# Minibinder design against a Bacillus group-specific protein

This site on a group-specific protein from Bacillus poses a mixed chemical problem. An exposed β-strand offers backbone hydrogen bonds, but its side chains range from greasy valines to charged arginines, and a neighbouring helix presents both leucine and glutamate. All structures and binding outcomes here are computational estimates, and none has been measured.

Target sequence: MDKIVTTHVGLVNGKVHIFQMSLEEFLDKVVAADGCFREGLIRFNDILINPEHIVSVQQVSSVRTRRPSRMIE

Starting binder: NEEEEEEEEEEIIIIRIIINNRGGGSIKIIISSSSGGSYEFELKGPKSKRAKRARFFFEIRRVLRDVFSEEAIEAIISIIRSVIEALEEAQ

This is the structural model for those sequences.
Amino acid sequence: MDKIVTTHVGLVNGKVHIFQMSLEEFLDKVVAADGCFREGLIRFNDILINPEHIVSVQQVSSVRTRRPSRMIE
Amino acid sequence: NEEEEEEEEEEIIIIRIIINNRGGGSIKIIISSSSGGSYEFELKGPKSKRAKRARFFFEIRRVLRDVFSEEAIEAIISIIRSVIEALEEAQ
Repeated sequence: MDKIVTTHVGLVNGKVHIFQMSLEEFLDKVVAADGCFREGLIRFNDILINPEHIVSVQQVSSVRTRRPSRMIE
Repeated sequence: NEEEEEEEEEEIIIIRIIINNRGGGSIKIIISSSSGGSYEFELKGPKSKRAKRARFFFEIRRVLRDVFSEEAIEAIISIIRSVIEALEEAQ
């Protein structure tokens, strides 16, 4: 079962960036091994993010499942 | 003797997990589907304890058991648990 996962990052200025990665992947890039945000700007392709400016993070996942249905043909 | 054939349809379930970085780190979960409506859960507090998380997942299972299959519920729970664990590792 394939899952579609995106992470939506909201900044203090109201901008929202959408990344094609899980929340875990995003946190691995912005949080240092000691649990603190990495200092300075973090680059995601052509976007620079200051972790201290992040106010919200949203993971959006979709799951496909099966359920019974009836069809008359 | 008649046999009924049932065709299975694909159901898409969207799980939105929203983490606010202000006000103590609340986690809000919105679960919706193409056929089953929308359900909202919230885990409040700056840090969740293991017992509080267990009750949270029990409540989600209790609400969803009449809506989704057990397989779908376990997939939903797995996704939510993975996010919560990632947040704990980031602290």

The starting binder, the first lead, pairs its first strand with target residues Val55 to Arg67 and lays its second helix near target Lys3, Leu23 and Glu24. Every replacement is in the binder, and each mutant is built on and compared with the current lead.

Mutant 1. p.Glu7Ser changes a loop residue whose backbone bonds to target Ser69, and p.Val83Lys a helix residue resting on target Leu23 and Gln59. Predicted affinity decreases sharply, and no reliable binding arrangement emerges. Burying a charge against leucine may be costly, though the replacements are not tested separately.

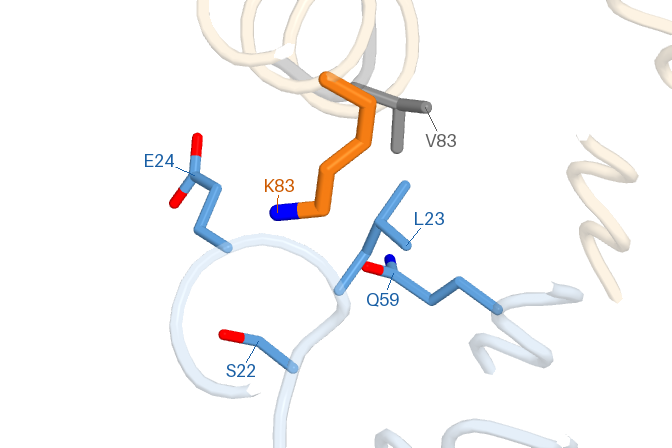
p.Val83Lys near target Leu23 and Gln59, with the old side chain gray, the new one orange and target residues blue. The close-ups each come from a single predicted structure, whose polar contacts are dashed; only those that persist from model to model count as bonds in the text.

Mutant 2. p.Ile17Val shortens a strand residue backbone-paired with target Gln59, while p.Ile79Thr alters a helix contact with target Lys3 and Ser61. The pair is predicted to be neutral, and the lead stays. Val17 keeps the backbone bond, which may explain the tolerance, while Thr79 only grazes the target.

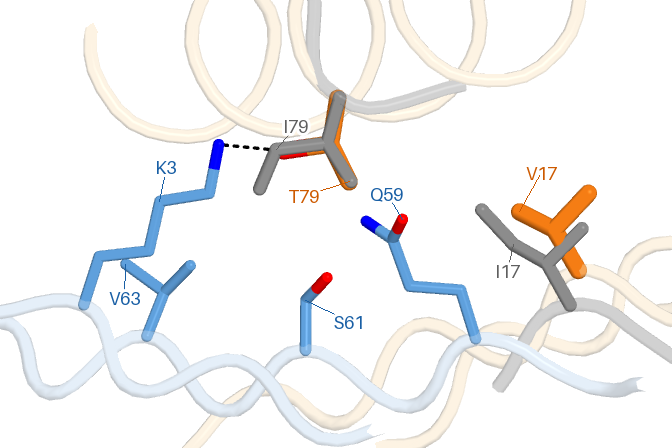
p.Ile17Val and p.Ile79Thr with target Lys3, Gln59, Ser61 and Val63.

Mutant 3. p.Ile17Leu and p.Ile19Val affect strand residues paired with target Gln59 and Val57, respectively. The mutant ranks worse. Both backbone bonds survive and Leu17 adds side-chain contact with Gln59, so the contacts do not explain the decline.

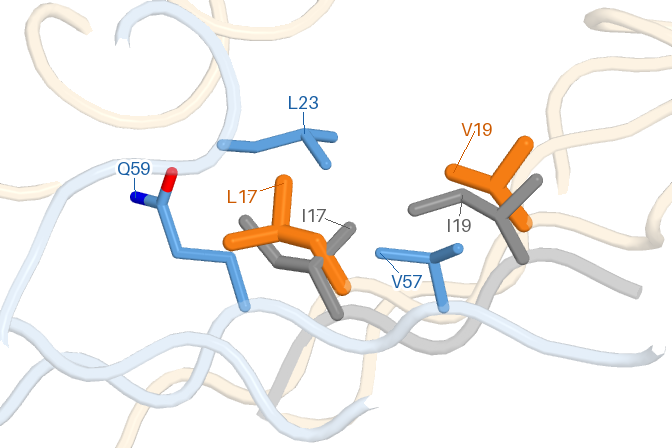
p.Ile17Leu and p.Ile19Val with target Leu23, Val57 and Gln59.

Mutant 4. p.Glu6Lys reverses a loop charge with no stable target partner, and p.Ile14Phe enlarges a strand residue lying against target Ser62. Computed binding goes down steeply, leaving no dependable model of the complex. Either the bulky ring or a positive charge near the target's arginines could be responsible.

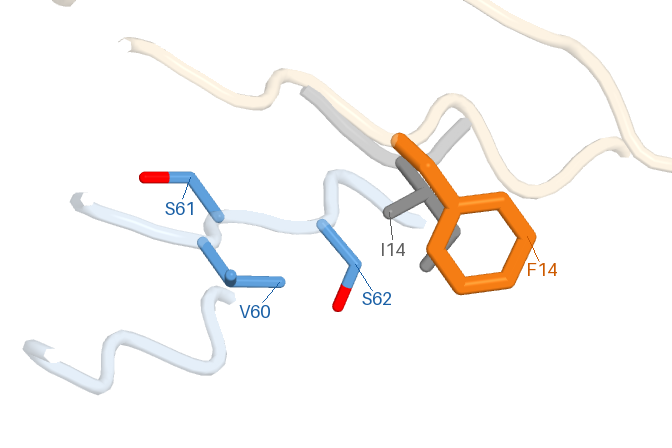
p.Ile14Phe beside target Val60, Ser61 and Ser62.

Mutant 5. p.Glu10Pro replaces the salt-bridge partner of target Arg64, and p.Ile19Leu a residue paired with target Val57. Predicted binding is much weaker. Leu19 adds contact with target Leu23 and Val57, but the salt bridge goes, as does the backbone bond from binder Glu9 to target Arg67. Proline, uncharged and poorly suited to strands, is the likelier cause.

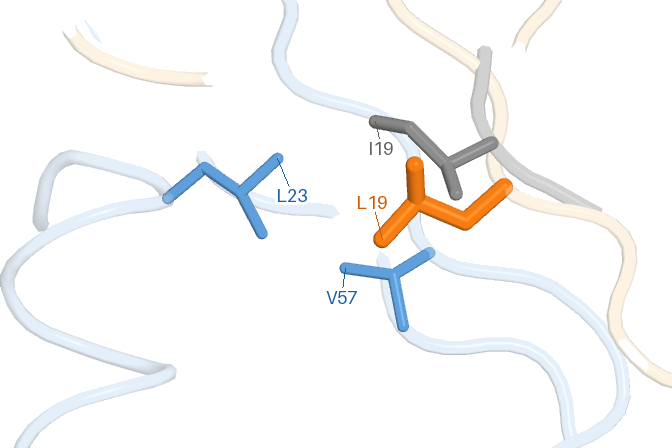
p.Ile19Leu with target Leu23 and Val57.

Mutant 6. p.Ile13Pro changes a strand residue that pairs with target Val63 and leans on target Thr65, while p.Gln91Glu changes the last residue, which brushes target Gly35. The combination is predicted to be strongly deleterious, and the binder cannot be placed reliably. Proline lacks an amide hydrogen and probably interrupts the pairing.

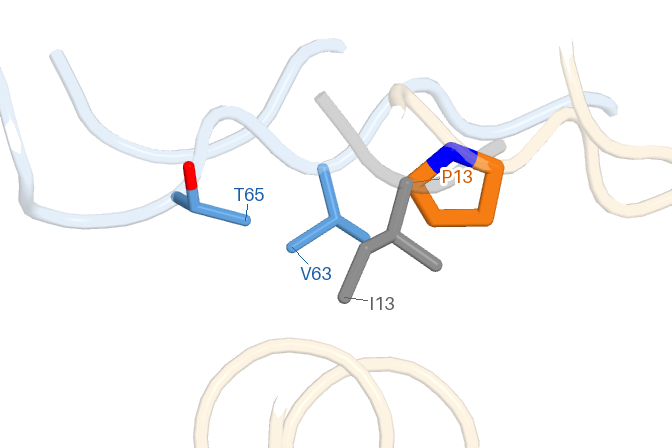
p.Ile13Pro opposite target Val63 and Thr65.

Mutant 7. p.Glu9Asn replaces a residue that holds target Arg67 by backbone bond and salt bridge and touches target Ser69. It comes with p.Ile79Met, at the contact with target Lys3 and Ser61. Predicted affinity decreases. Met79 keeps those contacts, but Asn9 merely skims the target, suggesting that this end of the strand has loosened.

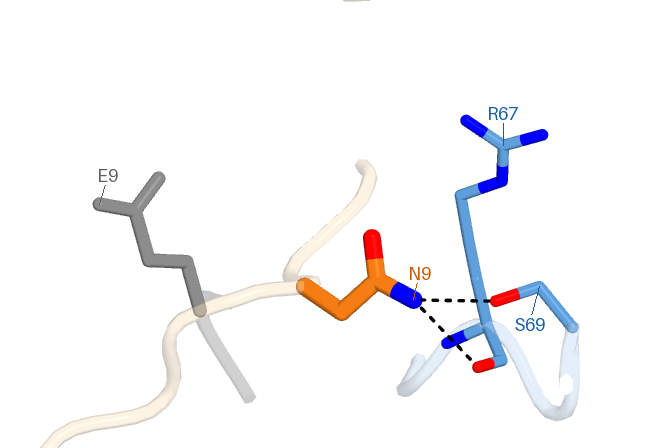
p.Glu9Asn near target Arg67 and Ser69.

Mutant 8. p.Ile17Val, opposite target Gln59, is now combined with p.Ala72Gln, at a helix position that hardly reaches target Thr65. Predicted binding is stronger, and this becomes the current lead. Val17 retains its backbone bond, and the longer, polar Gln72 hydrogen-bonds to target Arg67. That bond plausibly helps, although neither replacement is tested alone.

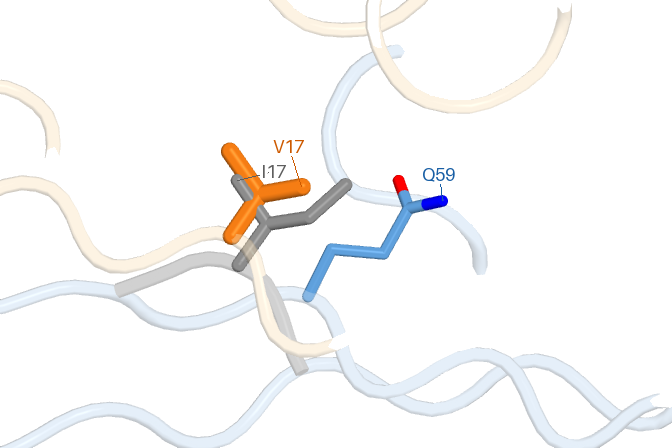
p.Ile17Val opposite target Gln59.

Mutant 9. p.Ile13Met alters the backbone partner of target Val63, and p.Ile79Met the residue against target Lys3 and Ser61. The mutant ranks far worse, with no trustworthy placement. Met79 allowed a defined complex in mutant 7, so suspicion falls on Met13, which favors strands less than β-branched isoleucine does.

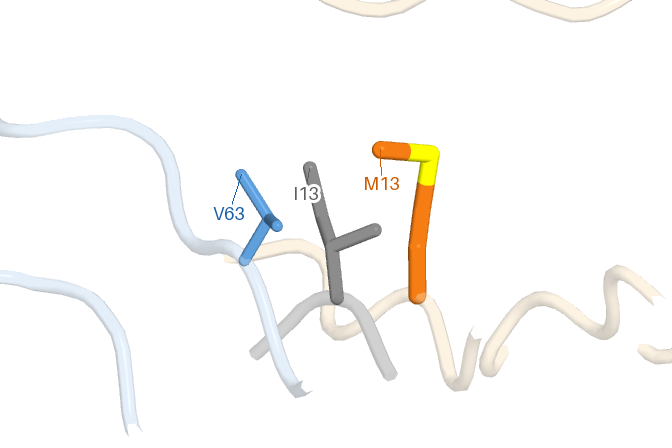
p.Ile13Met beside target Val63.

Mutant 10. p.Asn21Arg lengthens a loop residue that pairs with and lies against target Val55, while p.Ala75Ile enlarges a helix residue just short of target Met1. Computed binding goes up, and both are carried forward. Arg21 keeps the pairing, spreads over target Phe37, Ile54 and Val55, and bonds to the backbone of target Pro51 and Ile54. Ile75 reaches target Met1 and Val63. Both appear to cover more nonpolar surface, so the credit cannot be divided.

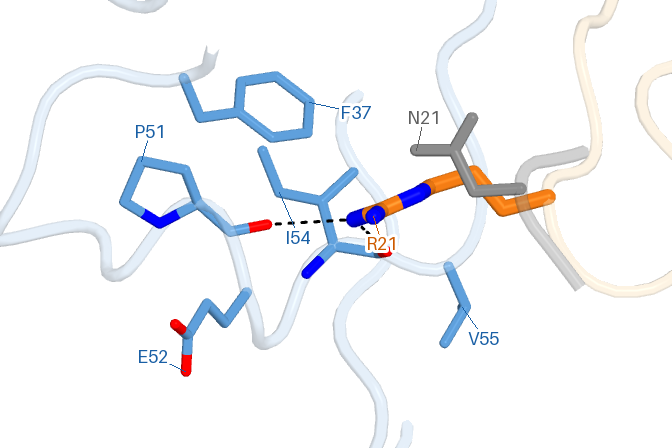
p.Asn21Arg among target Phe37, Pro51, Glu52, Ile54 and Val55.

Mutant 11. p.Ile13Lys sits opposite target Val63, and p.Val83Ser replaces a contact with target Gln59. Predicted affinity decreases greatly, and the complex is unresolved. Both remove a hydrophobic, β-branched side chain, which could undermine the strand, the helix packing or both.

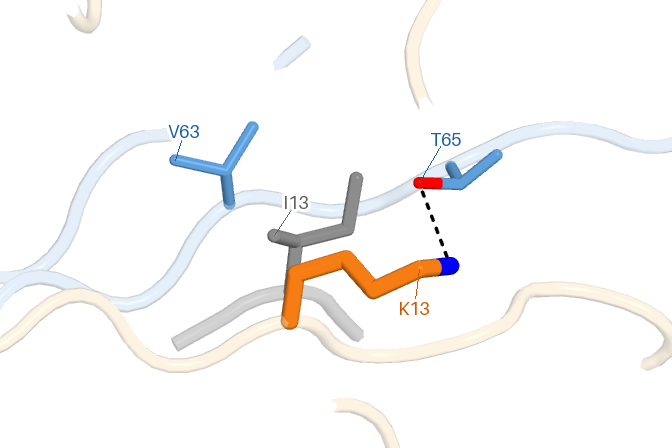
p.Ile13Lys near target Val63 and Thr65.

Mutant 12. p.Glu11Lys reverses a residue that pairs with target Thr65 and forms a salt bridge with target Arg67, while p.Leu87Gln puts a polar group at the contact with target Leu23. Predicted binding is far weaker. Lys11 stays paired but loses the salt bridge, Gln87 makes only glancing contact, and binder Glu7 and Glu8 let go. Charge repulsion and lost hydrophobic packing may both contribute.

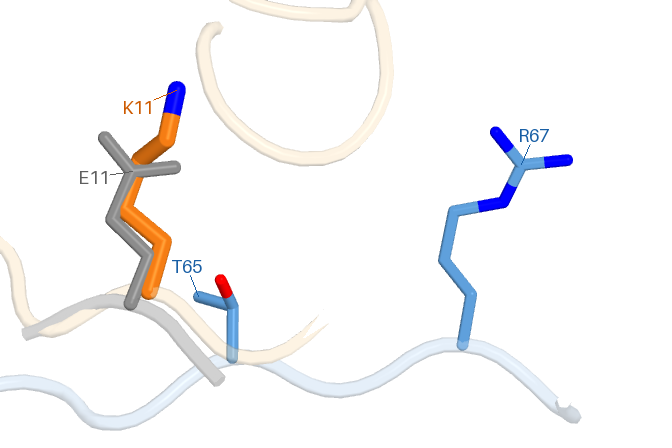
p.Glu11Lys with target Thr65 and Arg67.

Mutant 13. p.Ile15Gln changes the backbone partner of target Ser61, and p.Asn20Ser a strand residue that lightly touches target Val55 and Ser56. Computed binding goes down sharply, without a credible docked structure. Losing a hydrophobic strand former mid-interface seems the more likely cause.

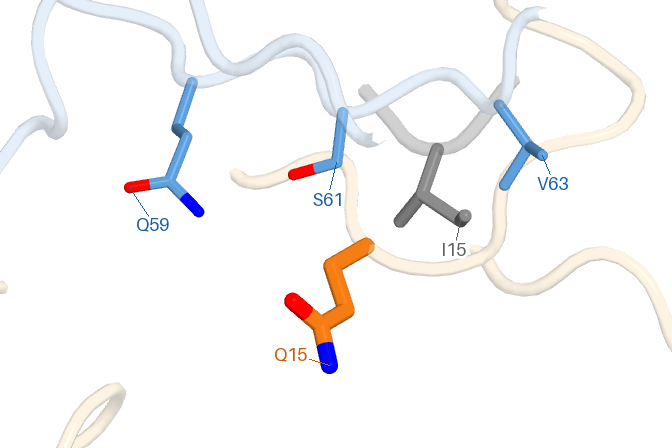
p.Ile15Gln near target Gln59, Ser61 and Val63.

Mutant 14. p.Glu9Phe replaces a residue paired with target Arg67 and touching target Ser69, while p.Arg22Gln changes a loop residue that grazes target Val55. The ranking is essentially unchanged, so neither is kept. Phe9 preserves the backbone bond and rests on target Ser69 and Ile72, and Gln22 remains peripheral. Together with mutant 7, this suggests that pairing matters more than charge at position 9.

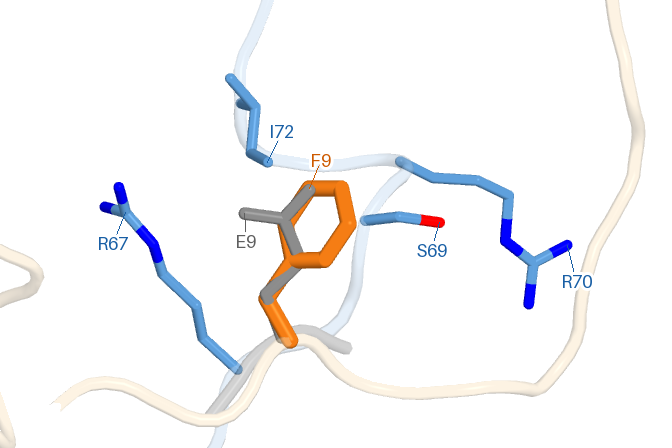
p.Glu9Phe with target Arg67, Ser69, Arg70 and Ile72.

Mutant 15. p.Ile15Thr, opposite target Ser61, accompanies p.Ile79Thr, at the contact with target Lys3 and Ser61. The mutant ranks much worse. Thr15 pairs with target Gln59 instead, implying a slipped strand, and Thr79 scarcely makes contact. Since Thr79 was tolerated in mutant 2, position 15 may need hydrophobic bulk as well as branching.

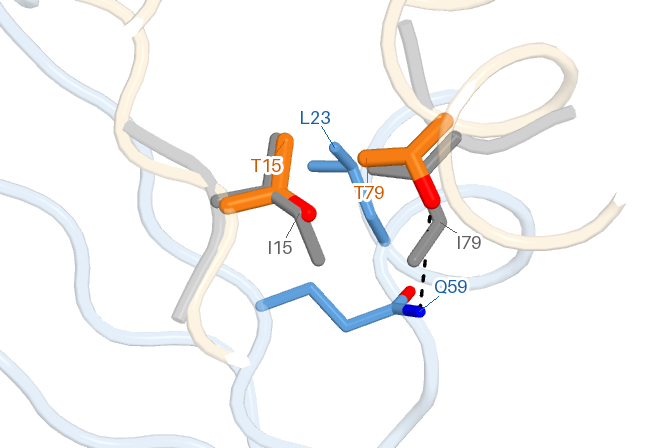
p.Ile15Thr and p.Ile79Thr near target Leu23 and Gln59, with the old binder superimposed on the new pose.

Mutant 16. p.Ile15Ser shrinks the partner of target Ser61, and p.Val83Leu enlarges the residue against target Gln59. The pair is predicted to be highly deleterious, and no well-defined complex forms. This fits the other polar replacements at position 15, though Leu83 could also crowd the interface.

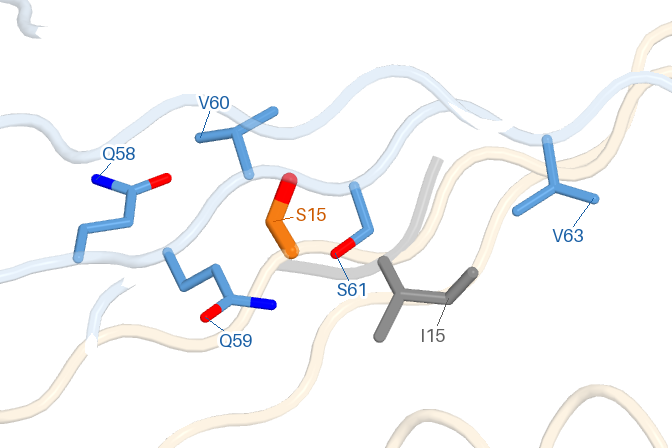
p.Ile15Ser near target Gln59, Ser61 and Val63, with the mutant superimposed on the earlier design's pose.

Mutant 17. p.Ile75His replaces the helix contact with target Met1 and Val63, and p.Val83Ile the one with target Gln59. Predicted affinity decreases. The binder adopts a different pose, with His75 hydrogen-bonded to target Glu24 and Asp28, and Ile83 on target Val31 and Phe37. A polar ring may suit the original nonpolar patch poorly, but the rearrangement obscures the cause.

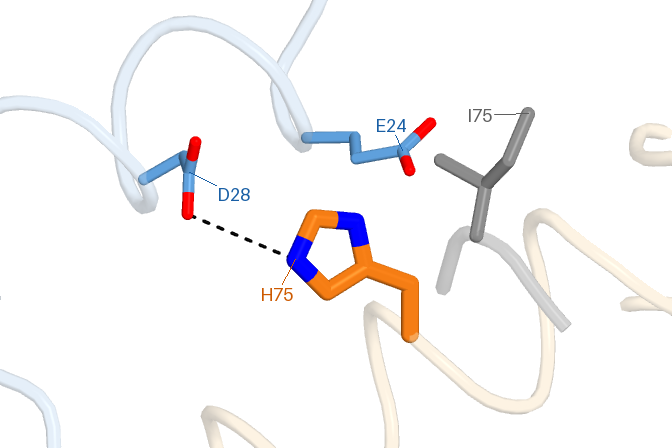
p.Ile75His with target Glu24 and Asp28, with the old binder superimposed on the new pose.

Mutant 18. p.Glu8Gly removes a loop side chain lying on target Arg66, and p.Leu87Ile reshapes the contact with target Leu23. Predicted binding is stronger, and both are kept. Gly8 only brushes the target, and binder Glu7 loses its backbone pairing. Ile87 stays on Leu23, joined by binder Val83, while binder Arg21 gains target Glu52. A slight reseating may explain the gain, but the contacts do not identify which replacement drives it.

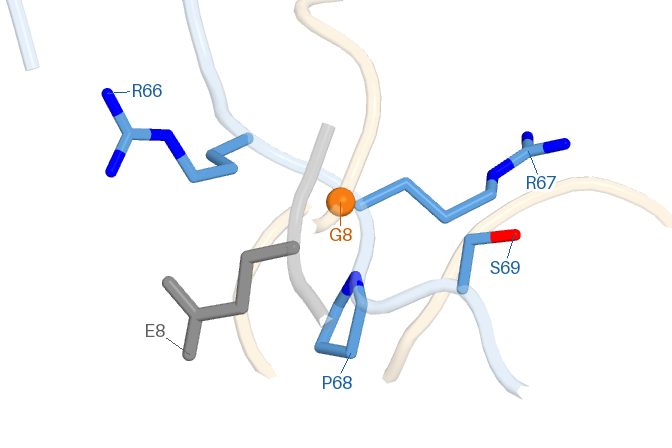
p.Glu8Gly near target Arg66, Arg67, Pro68 and Ser69.

Mutant 18 is the best design overall and ranks far better than the start. It carries p.Glu8Gly, p.Ile17Val, p.Asn21Arg, p.Ala72Gln, p.Ala75Ile and p.Leu87Ile. Its interface is confidently modelled, with Gln72 now bonded to target Thr65.

Final binder: NEEEEEEGEEEIIIIRVIINRRGGGSIKIIISSSSGGSYEFELKGPKSKRAKRARFFFEIRRVLRDVFSEEQIEIIISIIRSVIEAIEEAQ

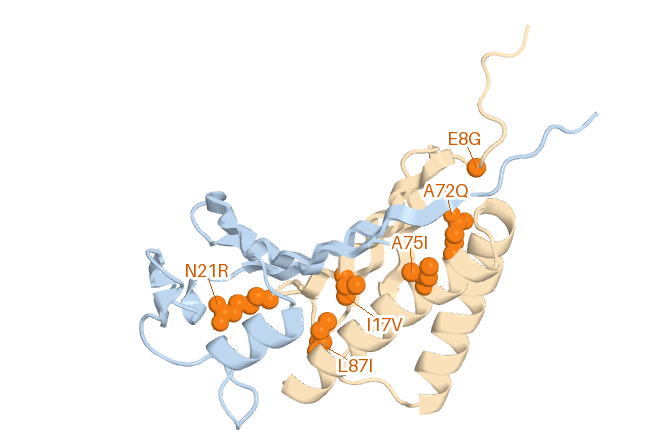
The final complex, with the target pale blue, the binder pale orange and side chains that differ from the start as orange spheres.

The predictions favor unbroken strand pairing from binder position 9 to 21, with isoleucine at 13, 15 and 19 and valine or isoleucine at 17. They favor glutamates at binder 10 and 11, facing target Arg64 and Arg67, and arginine at 21 reaching target Phe37 and the backbone around Ile54. On the binder helix they favor glutamine at 72, isoleucine at 75 against target Met1 and Val63, and compact hydrophobic residues at 83 and 87 against target Leu23. Binder positions 8, 9 and 79 allow some variation.

They disfavor proline in the strand, polar or unbranched residues at binder 13 and 15, lysine at 11, and polar groups at 75, 83 and 87. Every mutant that changes Val83 also ranks worse. Because all replacements come in pairs, these preferences for single positions remain inferences.